Designing a minibinder against a VapC family toxin

Our target is a VapC family toxin from a type II toxin-antitoxin system of Candidatus Methanoperedenaceae. The site is mostly helical, with aromatic and aliphatic side chains bordered by charged and polar ones.

The target sequence: MTESKKPGSKIILDTCVLLEYFLNSKKADEVEKLLNKIVSGELEGHISSSTITEITTIFIRENAENKIPEVLDFLKNSFLIIDTTPEIAFLAGTIKAKYQTREKGLSHVDAVICASAILFDCTIVTYDSEFDRVSEVIIKRPQNIK

The starting minibinder, 65 residues long: NKEAIRELADILQEETKKILEAALKKVLESIDDDDDEEKEAVTSAYREAMILLMTGVAALRKRAQ

Predicted structure:
């Protein structure tokens, strides 16, 4: 009999969290602790396929294309990757429209992450405060994951 | 068998990670506080090794599922 995951153990990472690690920022140590929990199976980690797009773009622009196979191998082994299906795309559009104001709006990728989180019952892990406005999702910062 | 593979993943994650962390700490302590370039190079090498370790552990756990 397969045991159920604990509540809150399914997470989806915003791209910014992974960038803090890959670019070795001062937040990299706290992200590493989170990544080890994902790799150990303590947390079920998800990313959007759009996150791969964003990371690939940055690595090529920074003339680090040669590191992409290693990073992709890490992501494919450590995370469950969520594709943007028509169902996710429709929900993302609904969320984007609901929280769009004249002065503020969710990016396309942020809306896709929110939709993915709702449909896969994931907590969103991010440093970006824009997600805090979205009442349908649960948000945590990397340092607050237990 | 799958339980042996899970045990290997656990051992690699626990013991090898500790070795990498200890090595980084020891080398950083030997570097002048002002030499940010050398500290960054050593930390970058540590990150690359940690990525490879985590990838291997994750791959082993997948095979054990």
């Amino acid at each position: 009999m397969t045991e159920s995951k604990k509540p809150g153990s399914k997470i989806i990472l915003d791209t910014c969290v992974l960038l803090e690690y890959f670019l070795n920022s001062k937040k990299a140590d706290e992200v590493e602790k989170l990544l080890n929990k994902i790799v150990s199976g303590e947390l079920e980690g998800h990313i959007s396929s759009s996150t791969i797009t964003e990371i690939t773009t940055i690595f090529i622009r920074e003339n680090a294309e040669n590191k992409i196979p290693e990073v992709l191998d890490f992501l494919k082994n450590s995370f469950l990757i969520i594709d943007t299906t028509p169902e996710i795309a429709f929900l993302a559009g609904t969320i984007k429209a609901k929280y769009q104001t004249r002065e503020k709006g969710l990016s396309h990728v942020d809306a896709v992450i929110c939709a993915s989180a709702i449909l896969f019952d994931c907590t969103i892990v991010t440093y970006d405060s824009e997600f805090d406005r979205v009442s349908e999702v649960i948000i945590k910062r990397p340092q607050n994951i237990k | 068998n799958k339980e042996a593979i899970r045990e290997l993943a656990d051992i690699l994650q626990e013991e090898t990670k500790k070795i990498l962390e200890a090595a980084l700490k020891k080398v950083l302590e030997s570097i002048d506080d002002d030499d940010d370039e050398e500290k960054e190079a050593v930390t970058s090498a540590y990150r690359e090794a940690m990525i490879l370790l985590m990838t291997g552990v994750a791959a082993l756990r997948k095979r054990a599922q």

All structures here are computed, and each change in binding reflects how a prediction rates that variant's interface, with nothing measured.

The binder's second helix lies across the target's Tyr21, Phe22, Leu35, Val39 and Phe74, with the acidic Asp29 and Glu32 nearby. Its first helix reaches the target's Asn36 and Ser40. In each round we substitute binder residues and compare the variant with the parent, the best design so far.

We begin with Glu48→Asn + Lys62→Pro, and relative to the parent, predicted binding deteriorates. The binder's Glu48 forms a salt bridge with the target's Lys67, which neutral asparagine only grazes. The binder's Lys62 hydrogen-bonds to the backbone of target Lys76 and leans on Asn77, while proline makes no lasting contact and may disturb the end of the helix. Either loss could explain the result.

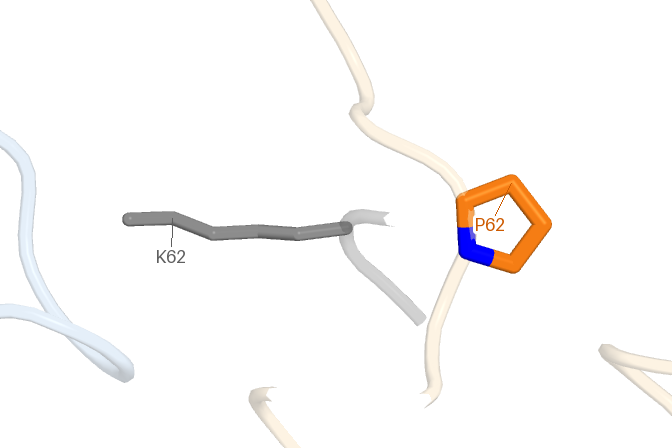
Lys62→Pro, with the old binder laid onto the new pose and no target residue near enough to draw; close-ups show old side chains in gray, new ones in orange and target residues in blue. Here and below, any dashes link polar atoms that lie close in one sampled model; the discussion ignores those that don't recur across predictions.

Next, the Ile51→Leu + Arg61→Lys variant is predicted to perform on par with the parent. Leucine keeps isoleucine's contacts with the target's Phe22 and Phe74, trading Tyr21 for Glu70. Lysine donates a hydrogen bond to the target backbone at Ser40, where arginine uses Val39. Both substitutions preserve the original chemistry, and the parent stays.

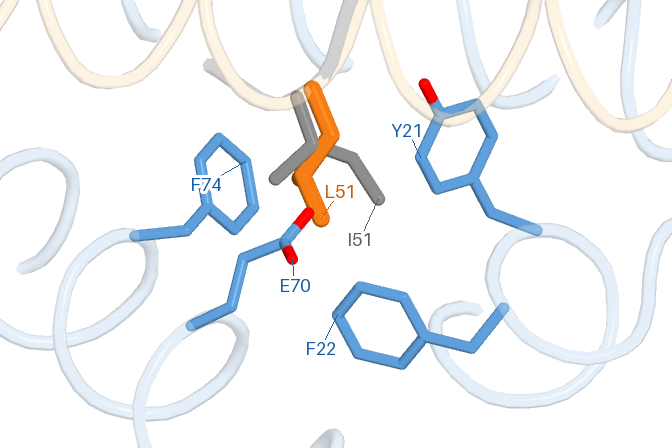
Ile51→Leu beside target Tyr21, Phe22, Glu70 and Phe74.

With Arg47→Tyr + Leu52→Val, predicted affinity trails the parent's by a wide margin, and the binder has no reliable placement. In the parent, Arg47 rests against the target's Tyr21 and Ala28, hydrogen-bonds to Asn24, and forms salt bridges with Asp29 and Glu32. Tyrosine cannot supply that charge, which is the likelier problem, although shortening the binder's Leu52 beside target Glu70 may contribute.

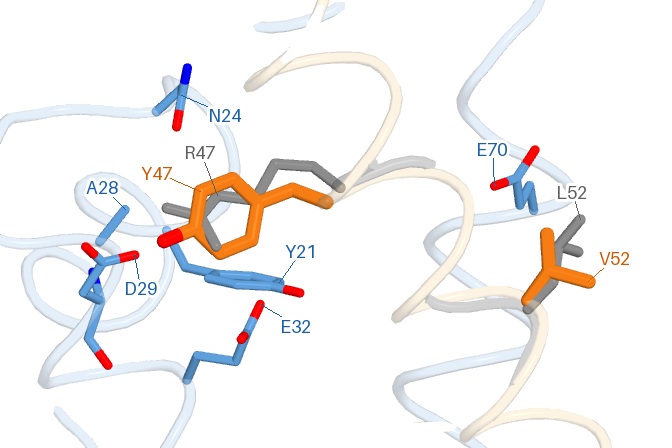
Arg47→Tyr + Leu52→Val laid onto the parent's pose, near target Tyr21, Asn24, Asp29, Glu32 and Glu70.

The Leu52→Tyr + Arg61→Asn variant is, by prediction, about as good a binder as the parent. Tyrosine keeps leucine's contact with target Glu70 and adds a hydrogen bond to it. Asparagine retains the bond to the backbone of target Val39 but loses the contact with Ser40. This suggests that position 61 can manage without a positive charge. We keep the parent.

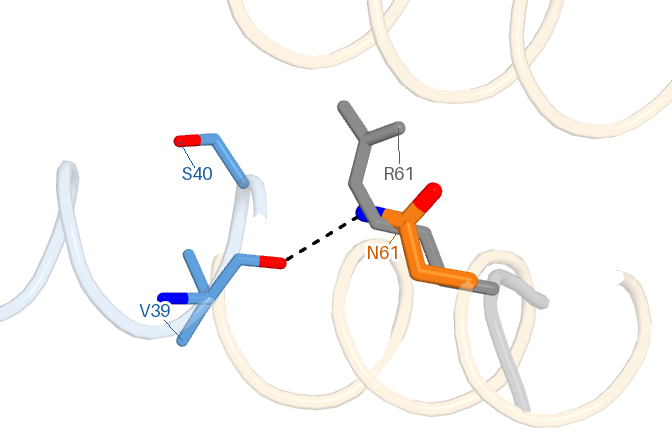
Arg61→Asn beside target Val39 and Ser40.

Now take Lys17→Leu + Val57→Leu. Predicted binding deteriorates sharply, and the model cannot place the binder with confidence. The parent's Lys17 touches the target's Asn36, and its Val57 touches Val39. Leucine might suit the polar neighbor poorly or crowd the nonpolar one, but these modest contacts do not explain so large a loss.

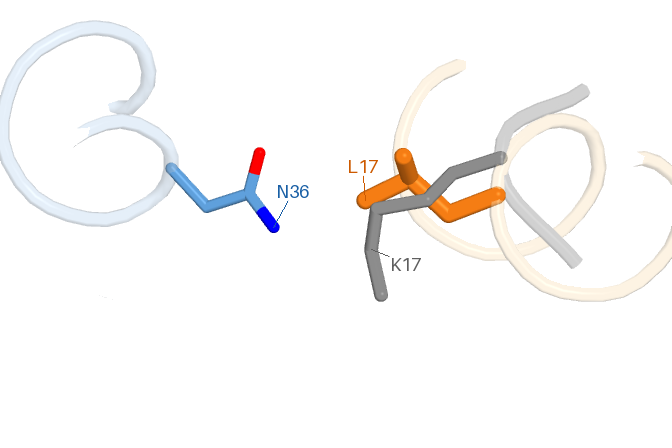
Lys17→Leu beside target Asn36.

In round six, the Val27→Ala + Arg61→Lys variant is predicted to perform better than the parent. The binder's Lys61 now hydrogen-bonds to the backbones of both Val39 and Ser40 on the target, where exposed carbonyls near a helix end would welcome an amino group. Position 27, in the first helix, has no stable target contact before or after. Since Lys61 also appeared in a pair that made no difference, we cannot credit it alone. Both substitutions carry forward into the new parent.

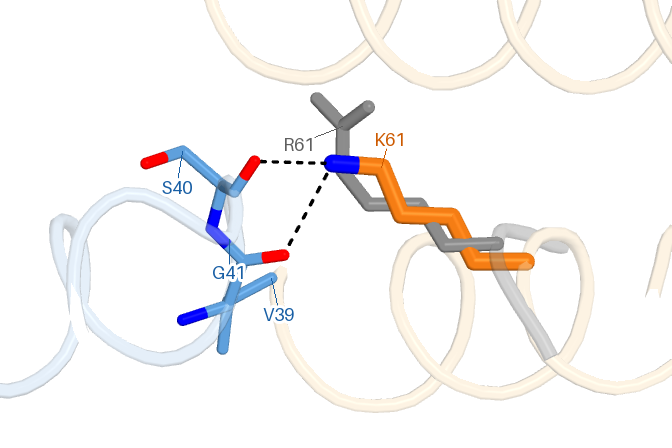
Arg61→Lys beside target Val39, Ser40 and Gly41.

For Lys17→Asp + Glu48→Pro, computed affinity falls far below the parent's, and no dependable pose emerges. The binder's Lys17 only brushes target Asn36 in this parent, but aspartate brings negative charge toward an acidic region. Proline removes the salt bridge to target Lys67 and sits inside the second helix, where it cannot donate a backbone hydrogen bond. A distorted helix is a plausible cause.

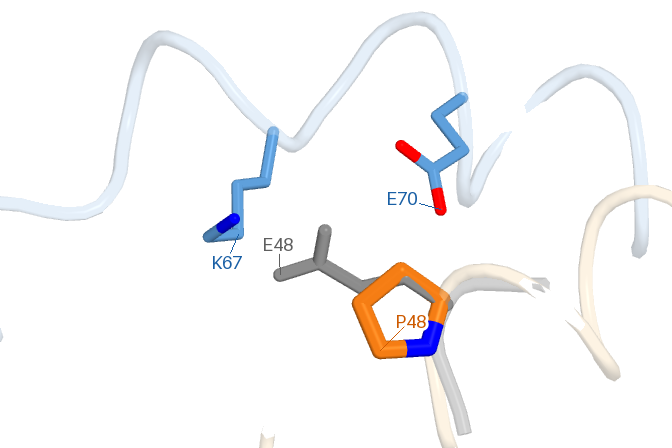
Glu48→Pro near target Lys67 and Glu70.

The Met54→Leu + Lys61→Tyr variant is predicted to be a much weaker binder than the parent. The binder's Met54 reaches the target's Tyr21, Leu35, Asn36, Val39 and Phe74, whereas leucine reaches only Val39 and Phe74. A flexible, unbranched chain seems to fill this hollow better. Meanwhile, Tyr61 lies against target Val39 and Ser40 without lysine's backbone hydrogen bonds, so both positions give something up.

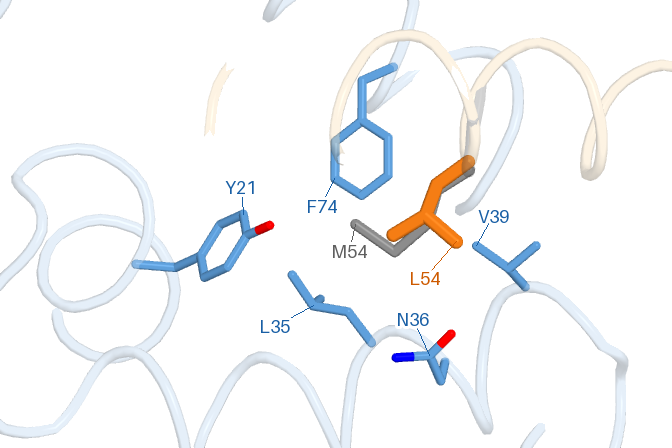
Met54→Leu among target Tyr21, Leu35, Asn36, Val39 and Phe74.

Then comes Met54→Val + Ala59→Tyr, and modelled binding deteriorates severely, leaving the pose uncertain. Valine is probably too short to span the hollow that methionine fills, and its branching is less favorable in a helix. Tyrosine also adds considerable bulk where the binder's Ala59 just skims target Asn77.

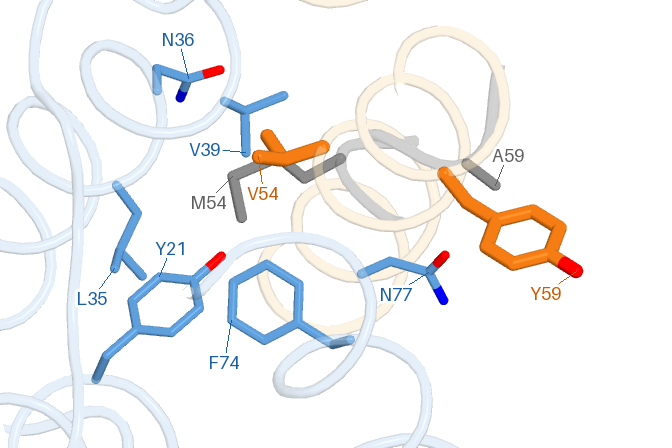
Met54→Val + Ala59→Tyr laid onto the parent's pose, near target Tyr21, Leu35, Val39, Phe74 and Asn77.

The Arg47→Asn + Thr55→Tyr variant is expected to perform far worse than the parent, and it finds no convincing pose. Asparagine has neither arginine's reach nor its charge for the target's Asp29 and Glu32. The binder's Thr55 sits against target Asp73 and Phe74, where a large ring may be hard to accommodate.

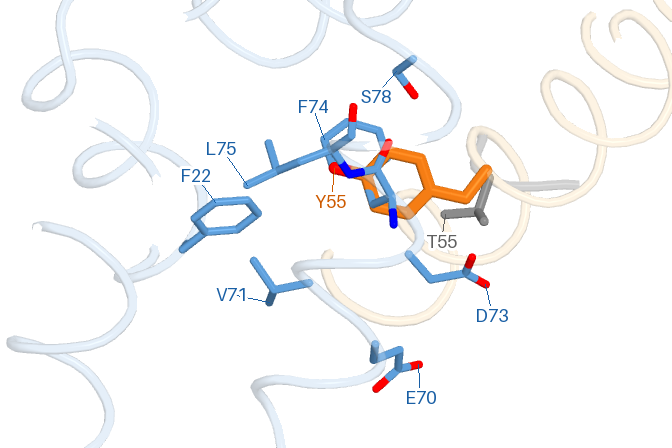
Thr55→Tyr laid onto the parent's pose, near target Phe22, Glu70, Asp73 and Phe74.

The affinity predicted for Arg47→Tyr + Met54→Asn trails the parent's badly, again without a trustworthy placement. This pair alters the binder's most widely connected side chains together. Tyrosine forfeits the salt bridges, and asparagine offers a short, polar amide to the largely greasy surface around target Leu35, Val39 and Phe74.

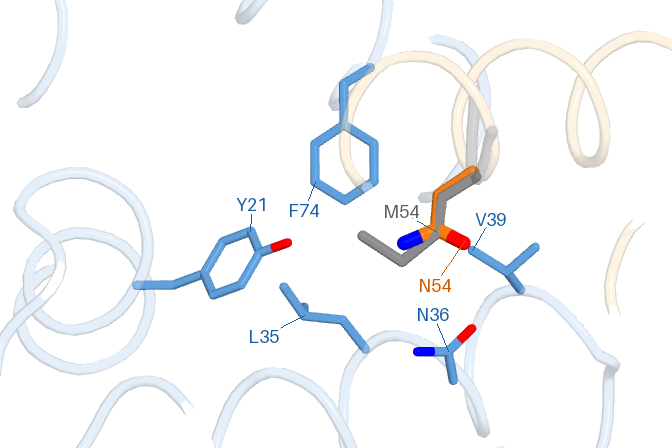
Met54→Asn laid onto the parent's pose, among target Tyr21, Leu35, Asn36, Val39 and Phe74.

In round twelve, Met54→Arg + Lys62→Arg gives what is probably a far weaker binder than the parent, with its predicted position unresolved. Arginine at 62 could in principle keep lysine's bond to the backbone of target Lys76. At 54 it has the length, but would put a charge into the hydrophobic hollow, so I suspect that substitution more.

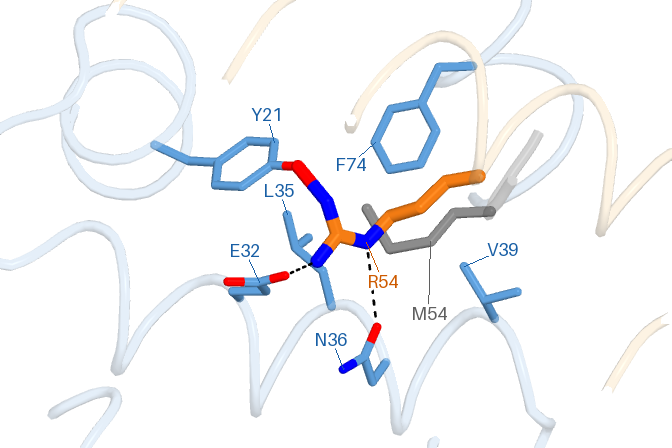
Met54→Arg near target Tyr21, Glu32, Leu35, Val39 and Phe74.

We turn to Met50→Ser + Ile51→Val, where predicted binding deteriorates greatly. Serine replaces methionine's packing against target Glu32 with a hydrogen bond. Valine still touches the target's Tyr21, Phe22 and Phe74, and adds Glu70. The contacts alone hardly explain the drop. Both side chains shrink, however, so the interface may be less well filled even though the partners remain.

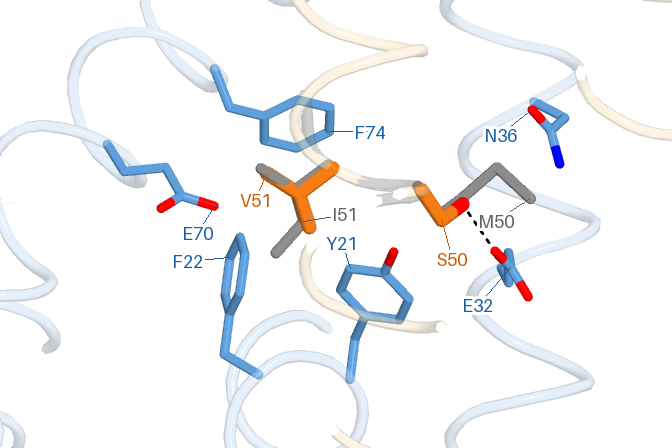
Met50→Ser + Ile51→Val near target Tyr21, Phe22, Glu32, Glu70 and Phe74.

The Gln13→Tyr + Glu48→Trp variant performs on par with the parent in the prediction. Tyrosine keeps a hydrogen bond to target Asn36 but loses glutamine's contacts with Val39 and Ser40. Tryptophan gives up the salt bridge and lies against the target's Phe59, Lys67 and Val71. That bridge therefore looks dispensable, perhaps because new packing compensates. Neither substitution is kept.

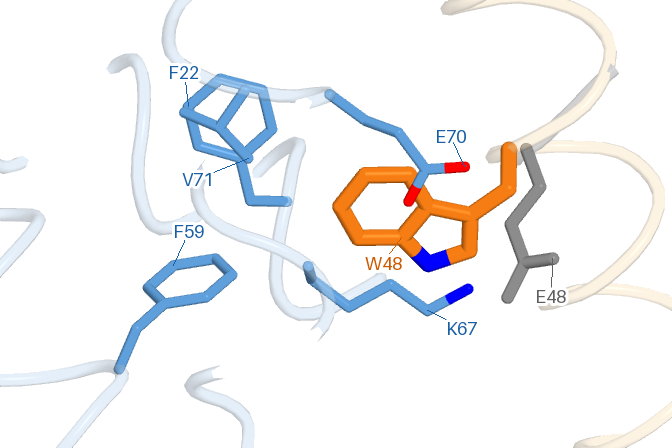
Glu48→Trp near target Phe22, Phe59, Lys67, Glu70 and Val71.

With Gln13→His + Ile51→Leu, predicted affinity exceeds the parent's. Histidine loses glutamine's bond to the backbone of target Asn36, but still hydrogen-bonds to that residue, and its ring rests against Asn36, Val39 and Ser40. A compact polar ring seems well suited to this partly polar surface. Leucine again meets the target's Phe22, Glu70 and Phe74. Its earlier pairing was neutral, which hints at histidine without isolating it. We carry both forward as the new parent.

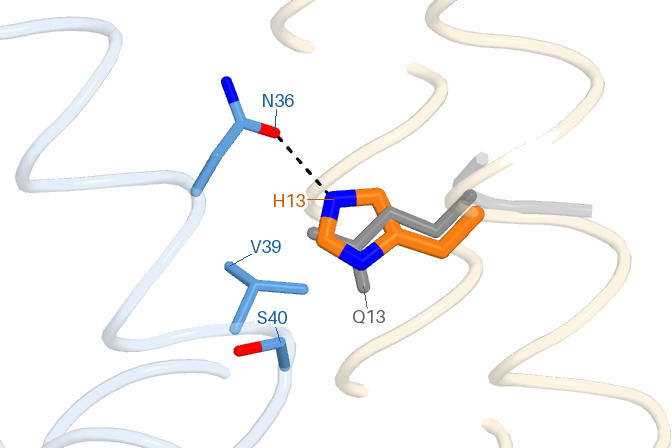
Gln13→His beside target Asn36, Val39 and Ser40.

Versus this parent, the His13→Leu + Thr55→Ser variant is predicted to be the weaker binder. Leucine stays against the target's Val39 and Ser40 but cannot hydrogen-bond to Asn36. Serine, lacking threonine's methyl group, keeps target Phe74 and loses Asp73. Either the missing bond or the thinner packing could be responsible.

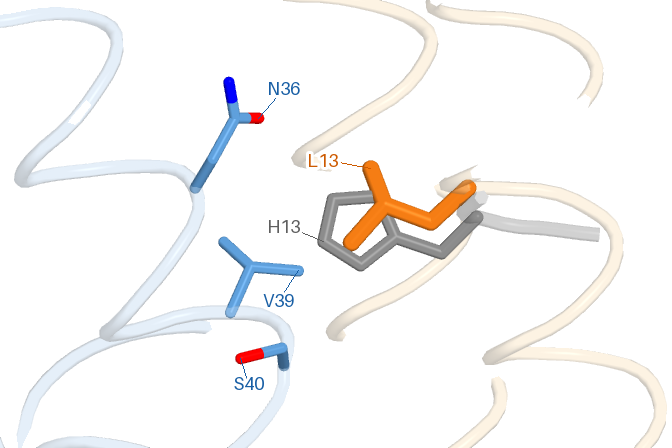
His13→Leu beside target Asn36, Val39 and Ser40.

For Arg47→His + Thr55→Phe, computed binding deteriorates steeply. Histidine touches target Asp29 and hydrogen-bonds to Glu32, but the salt bridges go, along with the contacts to Tyr21, Asn24 and Ala28. Phenylalanine reaches the target's Phe22, Glu70 and Phe74, while the binder's Leu51 and Met54 both lose Phe74. The new ring may be displacing its own neighbors.

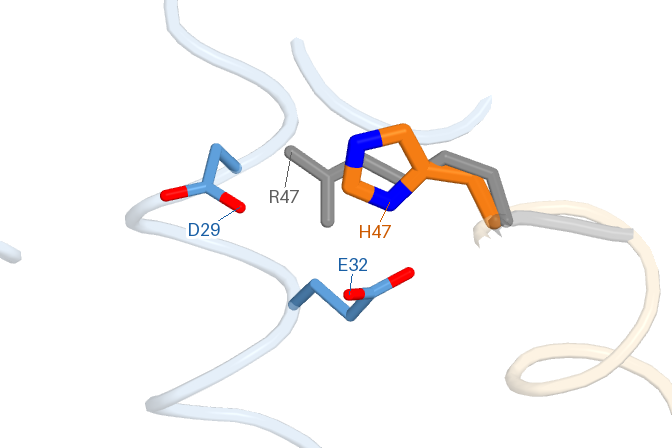
Arg47→His beside target Asp29 and Glu32, with the old binder laid onto the new pose.

The Tyr46→Arg + Arg47→Lys variant is predicted to perform much worse than the parent, and its docking is too uncertain to read. The parent's Tyr46 both lies against target Glu32 and hydrogen-bonds to it. Although the variant offers this acidic patch more positive charge, it lacks that ring and, at 47, arginine's broad hydrogen-bonding head. Charge alone appears insufficient here.

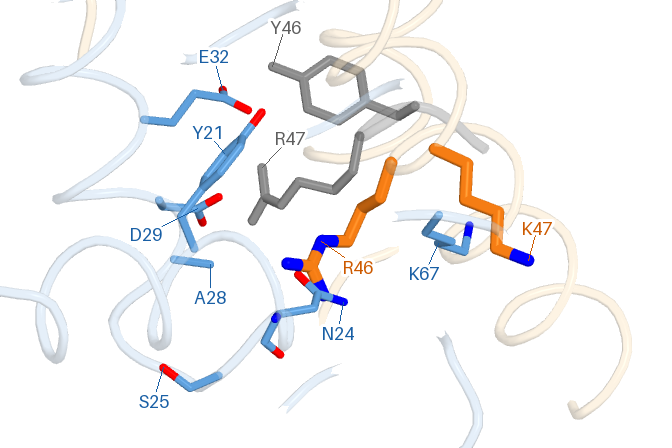
Tyr46→Arg + Arg47→Lys laid onto the parent's pose, near target Tyr21, Asn24, Asp29 and Glu32.

The modelled affinity of Val57→Tyr + Ala59→His trails the parent's. Tyrosine extends valine's contact with target Val39 to Ser40, and histidine gains hydrogen bonds to target Asp73 and Asn77. But the binder's His13 loses its packing against the target's Asn36, Val39 and Ser40. The tyrosine may be competing for that surface, so that local gains cost more elsewhere.

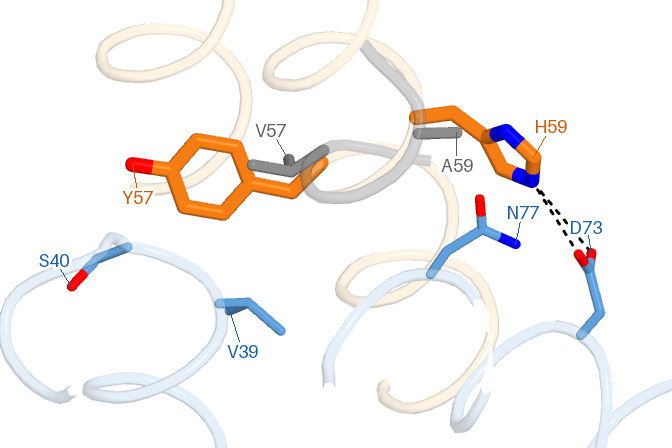
Val57→Tyr + Ala59→His near target Val39, Ser40, Asp73 and Asn77.

The best design overall is thus the one from round fifteen, carrying Gln13→His + Val27→Ala + Ile51→Leu + Arg61→Lys. Its interface is modelled confidently, and it is predicted to bind far better than the starting design.

Its sequence: NKEAIRELADILHEETKKILEAALKKALESIDDDDDEEKEAVTSAYREAMLLLMTGVAALKKRAQ

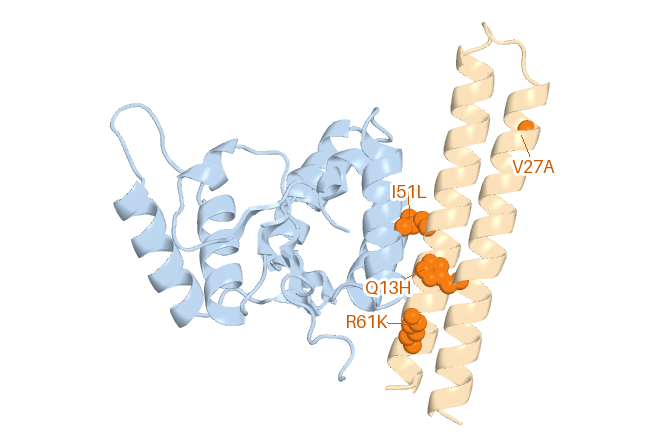
The final complex, with the target in pale blue, the binder in pale orange and side chains that differ from the start as orange spheres.

So what does this target want? Substitutions always came in pairs, so these are inferences, but the predictions favor an interface built on the binder's Arg47 and Met54. Arginine supplies charge, reach and hydrogen bonds for the target's Asn24, Asp29 and Glu32. Methionine supplies a long, flexible, nonpolar chain for the hollow lined by Tyr21, Leu35, Val39 and Phe74. Every variant replacing either was predicted to bind far worse.

Around them, the predictions favor the binder's Tyr46 and Met50 against target Glu32, leucine or isoleucine at 51 against target Phe22 and Phe74, and compact residues at 55, 57 and 59, namely threonine, valine and alanine. At the rim they favor hydrogen bonders: His13 for target Asn36, Lys61 for the backbone of target Val39 and Ser40, and Lys62 for that of target Lys76. Binder positions 48 and 52 appear more forgiving, even of aromatic rings. What they disfavor is proline in the second helix, shrinking the central side chains, charge or polarity at 54, and added bulk that wins new contacts while displacing existing ones.